Designing a minibinder against a bacterial KTSC domain

The target is a bacterial KTSC domain-containing protein, or possibly one domain of it.

Target sequence: MERRGVSSRMIRSIGYDESISTLEIEFNTGAVWNYHDFPLTTWYEFDGAESHGKFFHSFIKKNYRESQVG

The starting design is a helical minibinder of 90 residues: MTRVERVLRAMARAREYREFMDYFSEWDVLADDAEERGRGEEYDRLMLRLVGGSRFHLKLRRNFERAAYRRARAAGLSPEAAARAARRFR

The predicted pose of the binder on its target:
């Protein structure tokens, strides 16, 4: 999945695959995680968030089925 | 003990990655708020001091190093002085 870099103490890059409704986050620890059944509308909110770390903490963490892919 | 210190010590004690990430995201919120008050570097240094030995922290040092370099260059320091300031986060 293609990702773009973001400015965050926690998050290195983010990407979304609409065809499988999957968000992918690379964390600054080097871990890469997928978040499944992730709505496109929520992706647009996350992608445009002023703080990607705050958005993740508030709206993504523990709200979606997740799997580690890296 | 301050809230940020409590969170960072919990990160340092974490035995599982999900537990580490839970506290990491809380620290990120606190550090982001601290950045708005001009205390972002203070929080970064505290993170490295308290969490730098965690097995989950291996790549974070480089991120803090890069951020410290960028801050120093934005403040007008030479490349050499900025590199010295950044090495404090190793």
């Amino acid at each position: 999945m293609e990702r773009r870099g973001v400015s965050s103490r926690m998050i290195r890059s983010i990407g979304y695959d609409e065809s499988i409704s999957t968000l992918e986050i690379e964390f600054n620890t080097g871990a890469v995680w997928n978040y499944h059944d992730f709505p496109l509308t929520t992706w647009y909110e996350f992608d445009g968030a002023e703080s990607h770390g705050k958005f993740f903490h508030s709206f993504i963490k523990k709200n979606y089925r997740e799997s580690q892919v890296g | 003990m301050t809230r940020v210190e409590r969170v960072l010590r919990a990160m340092a004690r974490a035995r599982e990655y999900r537990e580490f990430m839970d506290y990491f995201s809380e620290w990120d919120v606190l550090a982001d708020d601290a950045e708005e008050r001009g205390r972002g570097e203070e929080y970064d240094r505290l993170m490295l001091r308290l969490v730098g030995g965690s097995r989950f922290h291996l790549k974070l040092r480089r991120n803090f190093e890069r951020a410290a370099y960028r801050r120093a260059r934005a403040a007008g320091l030479s490349p050499e002085a900025a590199a010295r300031a950044a090495r404090r986060f190793r």

The site on the target combines nonpolar side chains (M10, F27, W33, F56), a polar loop (N28, T29), basic residues (R9, R12, K54, K61, K62) and acidic E66. All structures and binding effects described here come from a structure prediction model, and none is a laboratory measurement.

Each trial makes replacements in the parent sequence, meaning the best design so far. From here on, residues belong to the binder unless marked as the target's.

Trial 1. In helix 2, D22 forms salt bridges with target K61 and K62, while F24 rests on target M10 and T29. What do D22E and F24Y do?

Prediction: The pair is tolerated, without a gain, so the parent sequence stays. E22 keeps only the bridge to target K62, and Y24 adds a hydrogen bond to the backbone of target R9. Gains and losses may cancel.

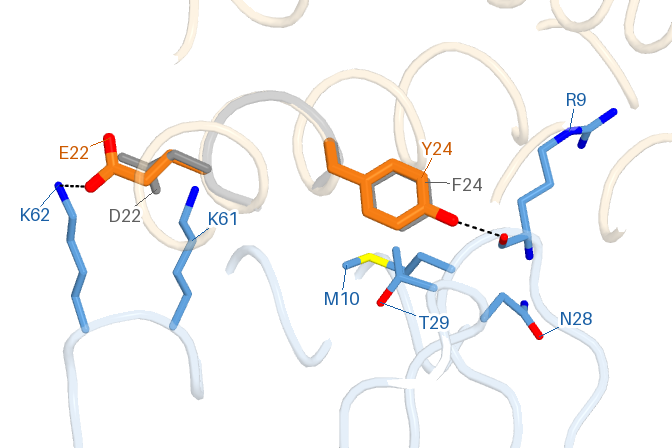
F24Y and D22E near target R9, M10, T29, K61 and K62, with old side chains gray, new ones orange and target residues blue. Throughout, dashed lines are the polar contacts of just the one model drawn; the text follows the consensus of the predictions, so the two can differ.

Trial 2. A31 touches target R9, and K59 in helix 4 lies against target T29 and G30. How do A31E and K59S fare?

Prediction: Computed binding goes down, and the binder cannot be placed reliably. Glutamate may crowd target R9, or serine may be too short to reach the loop.

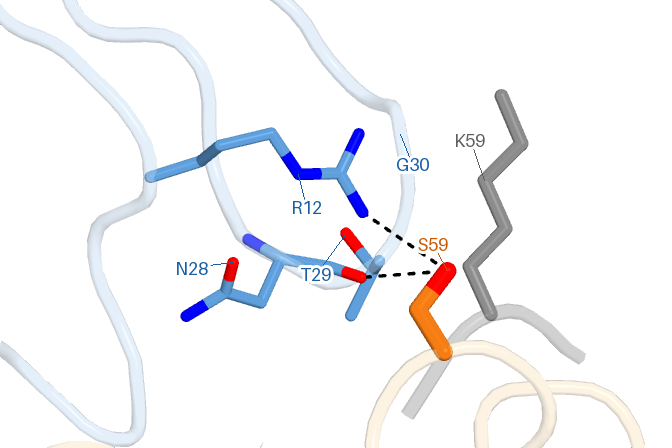
K59S beside target N28, T29 and G30.

Trial 3. W27 leans on target R9, and D44 in helix 3 forms a salt bridge with the same arginine. What follows from W27Y and D44E?

Prediction: Together they are damaging to modelled binding. Y27 only grazes target R9, E44 makes no lasting contact, and D28 shifts from target M10 to R9. Changing both partners of the arginine may unsettle this loop in the present sequence.

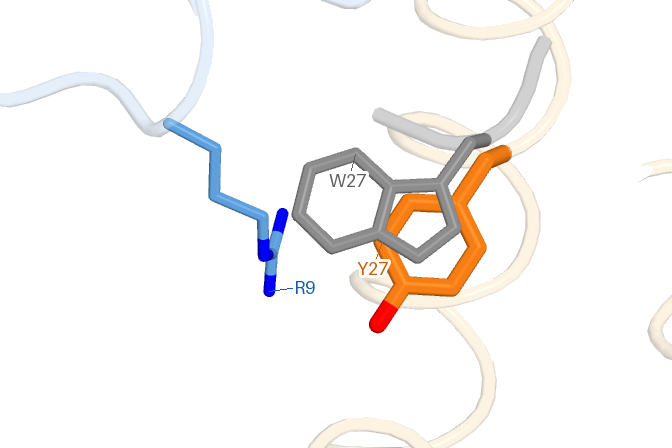
W27Y beside target R9.

Trial 4. D28 in helix 2 touches target M10 and hydrogen-bonds to its backbone. What is the effect of D28P?

Prediction: The effect is strongly negative, and no dependable complex emerges. Proline cannot make that side-chain bond and lacks the amide hydrogen a helix needs, so it probably distorts the main binding helix.

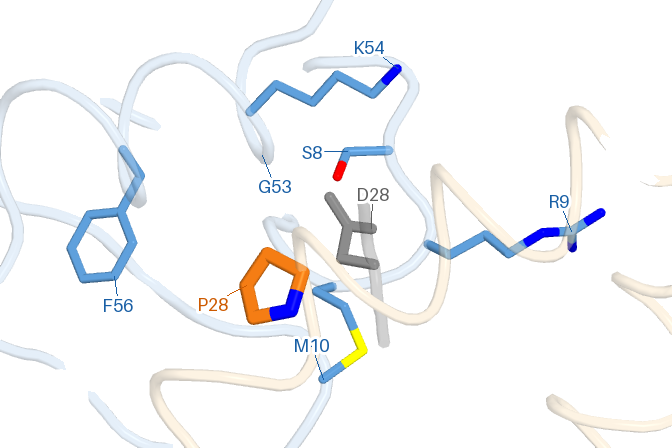
D28P near target R9, M10 and G53.

Trial 5. D22 pairs with target K61 and K62, and K59 contacts target T29 and G30. What happens with D22I and K59E?

Prediction: Computed binding falls, leaving the binder's position uncertain. Isoleucine cannot pair with the lysines, a plausible cause, though the charge reversal at position 59 could also contribute.

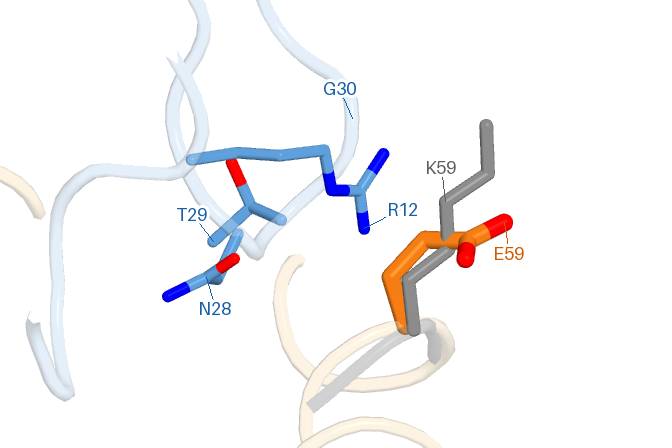
K59E near target R12, T29 and G30.

Trial 6. How does D28M, replacing the aspartate that bonds to the backbone of target M10, affect the design?

Prediction: It is tolerated, with computed binding about level, and is not carried forward. M28 loses the hydrogen bond but lies against target M10 and G53. Nonpolar contact seems to compensate, suggesting that proline's problem lies in the backbone more than in the missing charge.

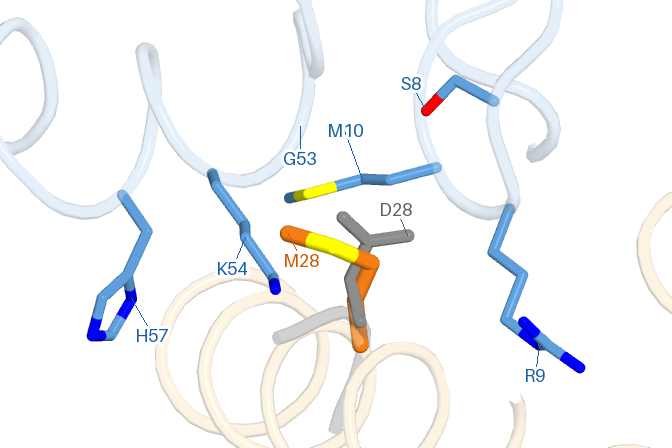
D28M near target M10, G53 and K54.

Trial 7. D44 bridges to target R9, while L50, also in helix 3, has no regular target contact. What comes of D44E with L50Y?

Prediction: Computed binding goes up, and both replacements enter the parent sequence. E44 keeps the bridge and also lies along target R9, while Y50 stays off the interface. The longer acid may help, but it makes no such contact in trial 3, and an indirect effect of Y50 is also possible.

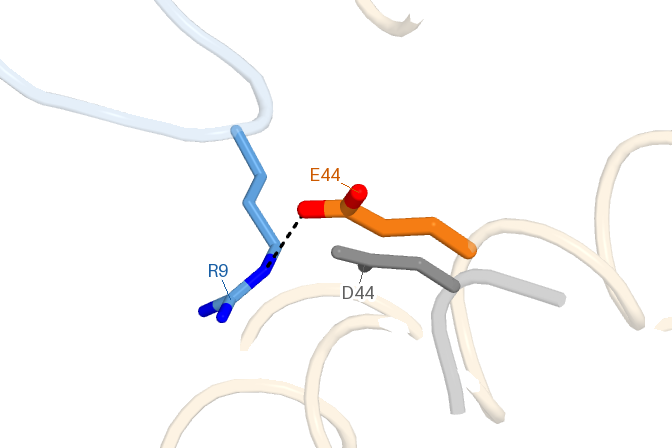
D44E beside target R9.

Trial 8. W27 contacts target R9, and D32 hydrogen-bonds to target S51 and pairs with target K54. What do W27Q and D32Q bring?

Prediction: The pair is severely damaging to modelled binding and yields no trustworthy arrangement. Losing an aromatic ring and a negative charge probably leaves this basic part of the site poorly matched, though their shares cannot be separated.

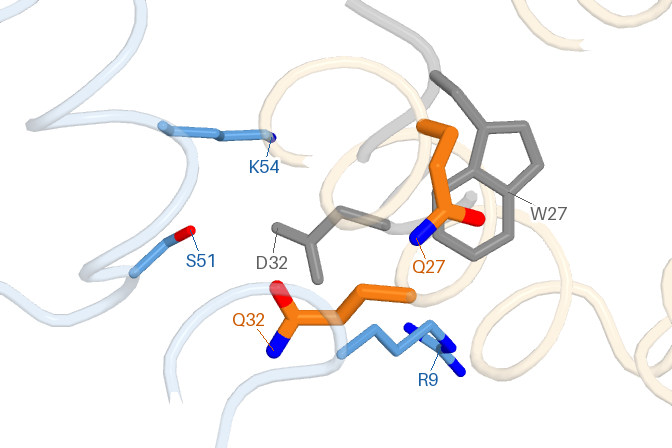
D32Q and W27Q overlaid on the earlier design's pose, with target R9, S51 and K54.

Trial 9. F64 in helix 4 now sits against target R9. How does the design respond to F64G?

Prediction: Computed binding drops sharply, and the binder has no reliable placement. Glycine removes the ring and is poor at holding a helix, so both the contact and the binder's fold may suffer.

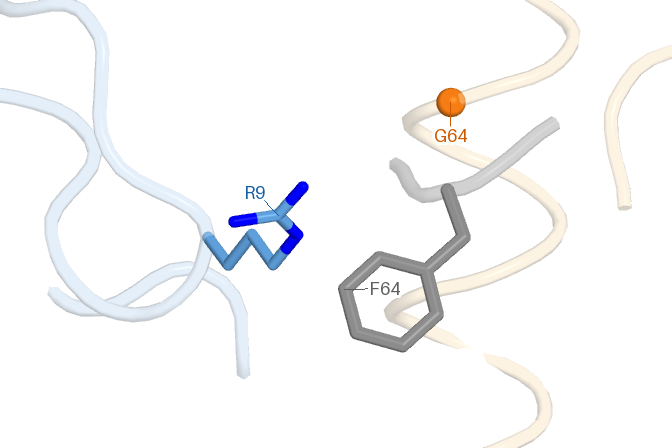
F64G overlaid on the earlier design's pose, with target R9.

Trial 10. R15 lies in a loop with no consistent target contact, and L60 in helix 4 touches target N28. What about R15A and L60Y?

Prediction: The pair is expected to be advantageous and joins the parent sequence. Y60 rests on target T29, M21 gains contact with target M10 and T29, and A15 stays clear of the target. The ring may seat the loop better, or removing an arginine may ease repulsion from a basic site.

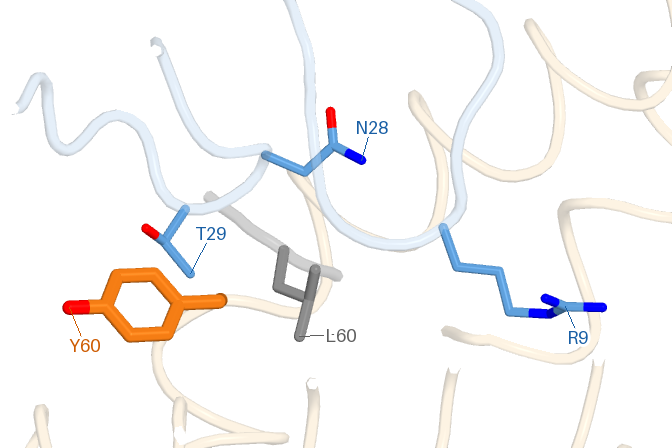
L60Y near target R9, N28 and T29.

Trial 11. D32 now bridges to target R9, bonds to target S51 and touches target K54, while F64 lies on target T29. What results from D32S and F64D?

Prediction: The effect is markedly negative, and the binder shifts on the target. S32 makes only a hydrogen bond to target R9, and D64 just brushes target S7. As trials 8 and 9 suggest, the lost acid and the lost ring may both matter.

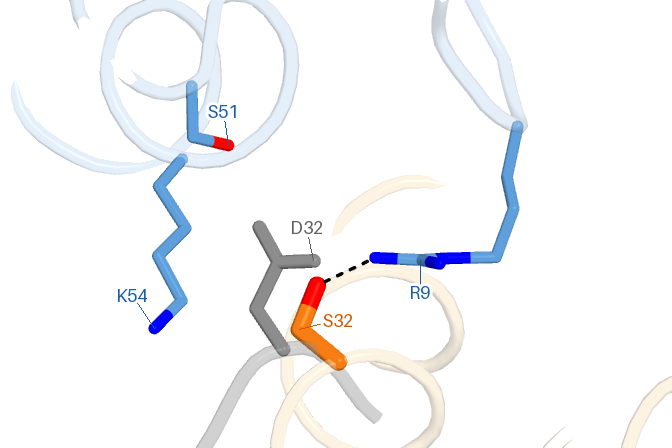
D32S near target R9, S51 and K54.

Trial 12. R18 in helix 2 forms a salt bridge with target E66. What does R18V do?

Prediction: Computed binding goes far down, with no credible pose. Valine is short, uncharged and less suited to helices, so it likely removes an anchor at this end of helix 2.

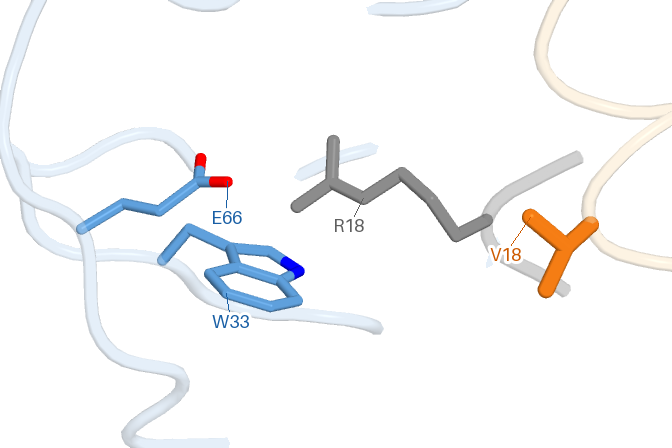
R18V near target W33 and E66.

Trial 13. W27 now makes only glancing contact with target R9. How does W27Y fare alone?

Prediction: The effect is positive, and Y27 is carried forward. It too only grazes target R9, and E44 loses its bridge to that arginine, so the contacts do not explain the gain. The parent sequence now holds both replacements from trial 3, suggesting that their effect depends on the surrounding sequence.

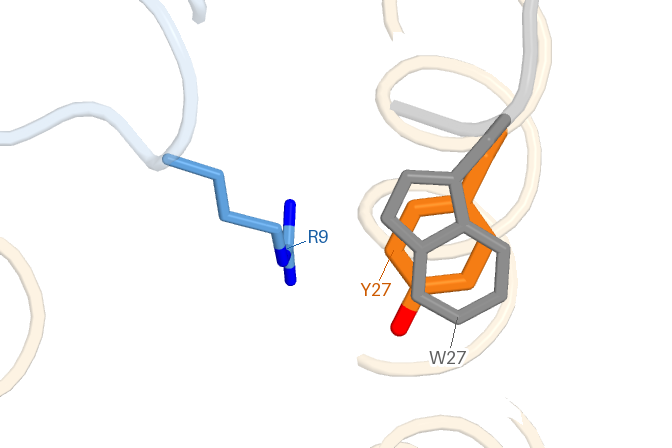
W27Y next to target R9.

Trial 14. R18 pairs with target E66, and D33 with target K54. What happens after R18K and D33L?

Prediction: Computed binding declines steeply. K18 keeps the bridge to target E66, but L33 loses touch with the target, and D22 no longer pairs with target K61. Removing the acid at 33 is the more obvious explanation, although lysine may also be an imperfect substitute for arginine.

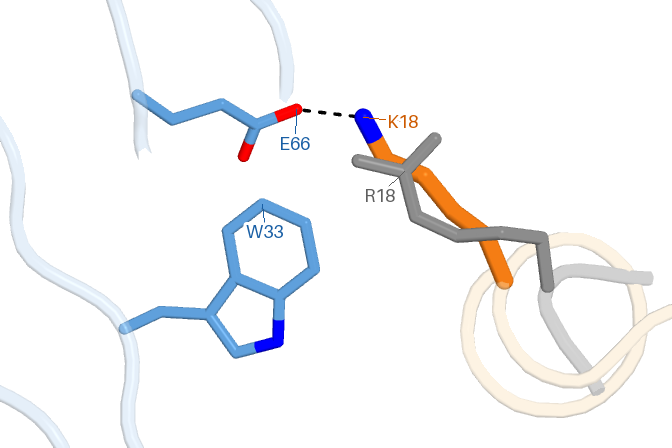
R18K near target W33 and E66.

Trial 15. F24 lies against target R9 and M10. R71 in helix 4 touches target S8 and R9, bringing two positive charges close. What is the result of F24W and R71D?

Prediction: The pair is very damaging to modelled binding. W24 contacts target M10, N28 and T29, D71 hardly reaches target S8, and N63 loses its bond to the backbone of target N28. The larger ring may disturb that loop, or the packing of R71 may be worth more than its repulsion costs.

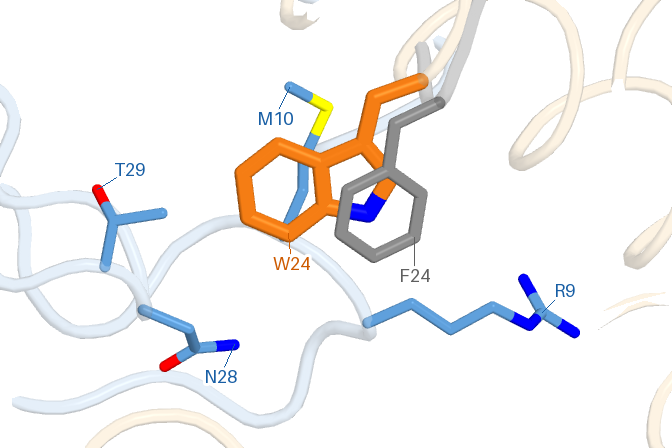
F24W among target R9, M10, N28 and T29.

Trial 16. V4 in helix 1 has no persistent contact with the target. What comes of V4L?

Prediction: Computed binding rises, and L4 joins the parent sequence. It remains off the interface, yet S25 and E26 gain contact with target H57, and S25 bonds to target K61. Leucine favors helices more than valine does and may steady the fold, helping helix 2 indirectly.

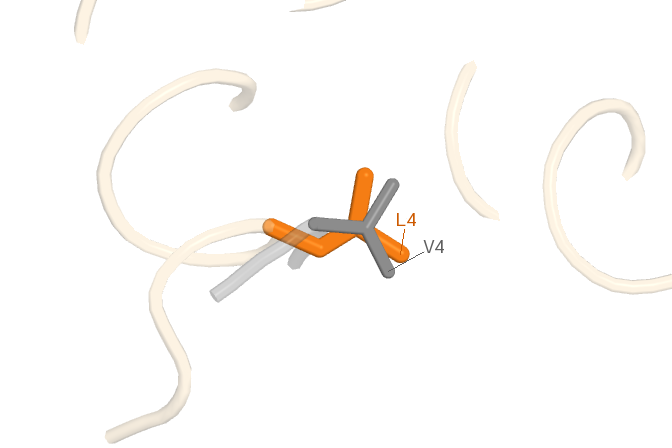
V4L, with no target residue near enough to be drawn.

Trial 17. Y17 in helix 2 hydrogen-bonds to target T29 and rests on target T29 and A31. How does Y17H fare?

Prediction: The effect is strongly negative, and the complex becomes uncertain. Histidine's smaller, more polar ring probably cannot supply both tyrosine's packing and the reach of its hydroxyl.

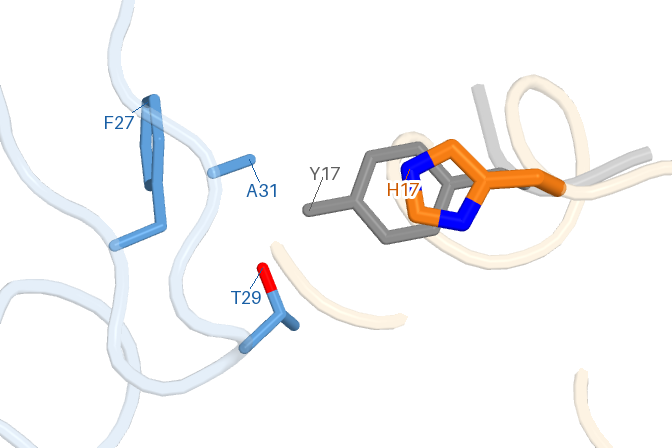
Y17H near target F27, T29 and A31.

Trial 18. S25 nestles against target M10, F56 and H57 and bonds to target H57 and K61, while E35 pairs with target R9. What do S25T and E35A do?

Prediction: Computed binding falls a long way. T25 keeps the packing but loses the hydrogen bonds, and A35 no longer engages the target. Threonine's methyl may turn its hydroxyl away, though the missing salt bridge could matter as much.

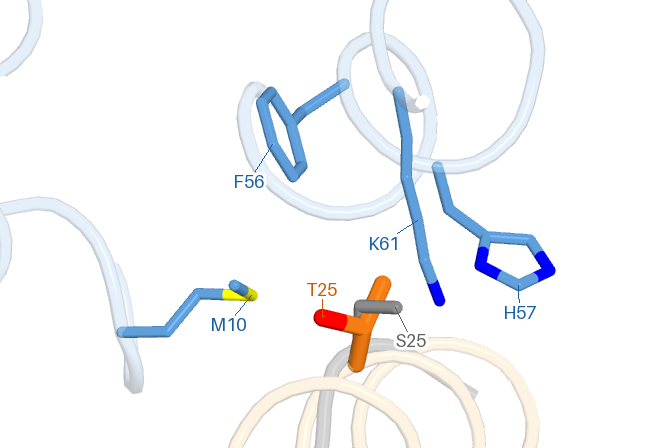
S25T among target M10, F56, H57 and K61.

Trial 19. D32 bridges to target R9 and bonds to target S51, and R71 lies along target S8 and R9. What follows from D32M and R71S?

Prediction: The pair is expected to be highly damaging, and no pose can be trusted. Methionine cannot reproduce the aspartate's polar bonds, and serine lacks arginine's reach. Either loss could be responsible.

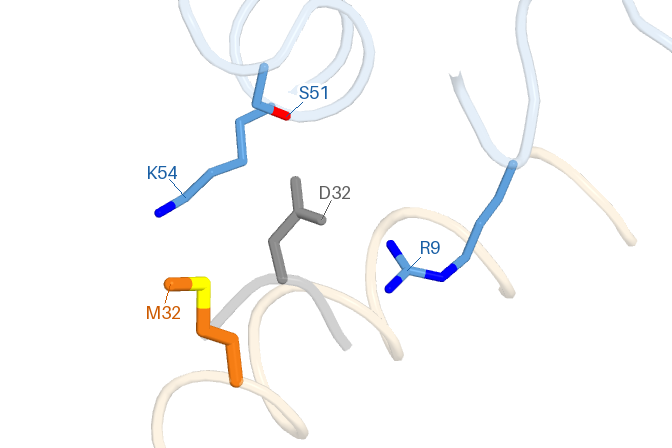
D32M overlaid on the earlier design's pose, with target R9, S51 and K54.

The best design is the one from trial 16, carrying V4L, R15A, W27Y, D44E, L50Y and L60Y. Its predicted binding is far better than that of the start, and its interface is modelled with confidence.

Final sequence: MTRLERVLRAMARAAEYREFMDYFSEYDVLADDAEERGRGEEYERLMLRYVGGSRFHLKYRRNFERAAYRRARAAGLSPEAAARAARRFR

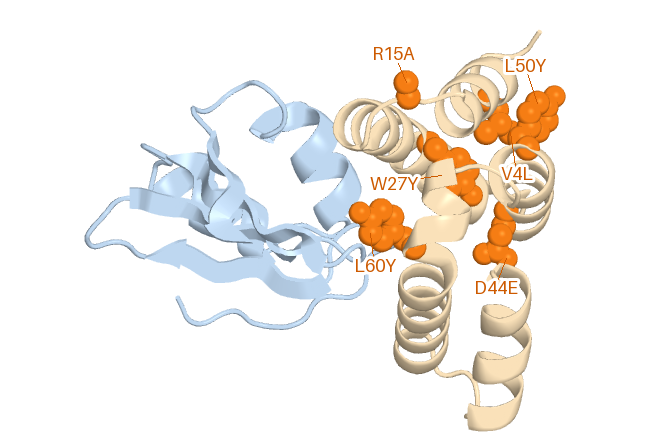
The whole final complex, with the target pale blue, the binder pale orange and side chains that differ from the start as orange spheres.

The predictions favor a binder whose helix 2 carries the interface and complements the target's charges: D22 facing target K61 and K62, D32 and E35 facing target R9, D33 facing target K54, and R18 facing target E66. The evidence for these acids comes from paired replacements and is less direct than that for R18. The same helix offers tyrosine at 17 to target T29 and A31, nonpolar M21 and F24 to target F27 and M10, and a small hydroxyl side chain at 25 to target H57 and K61. Position 28 accepts aspartate or methionine.

Helix 4 supports this with aromatic rings at 60 and 64 against target T29 and a long side chain at 71 along target S8 and R9. The predictions also favor leucine at 4, away from the site, and tyrosine at 27 in the later sequence. They argue against proline or glycine within the contacting helices, against shortening Y17 or R18, and against trading the acids at 22, 32, 33 and 35 for neutral side chains.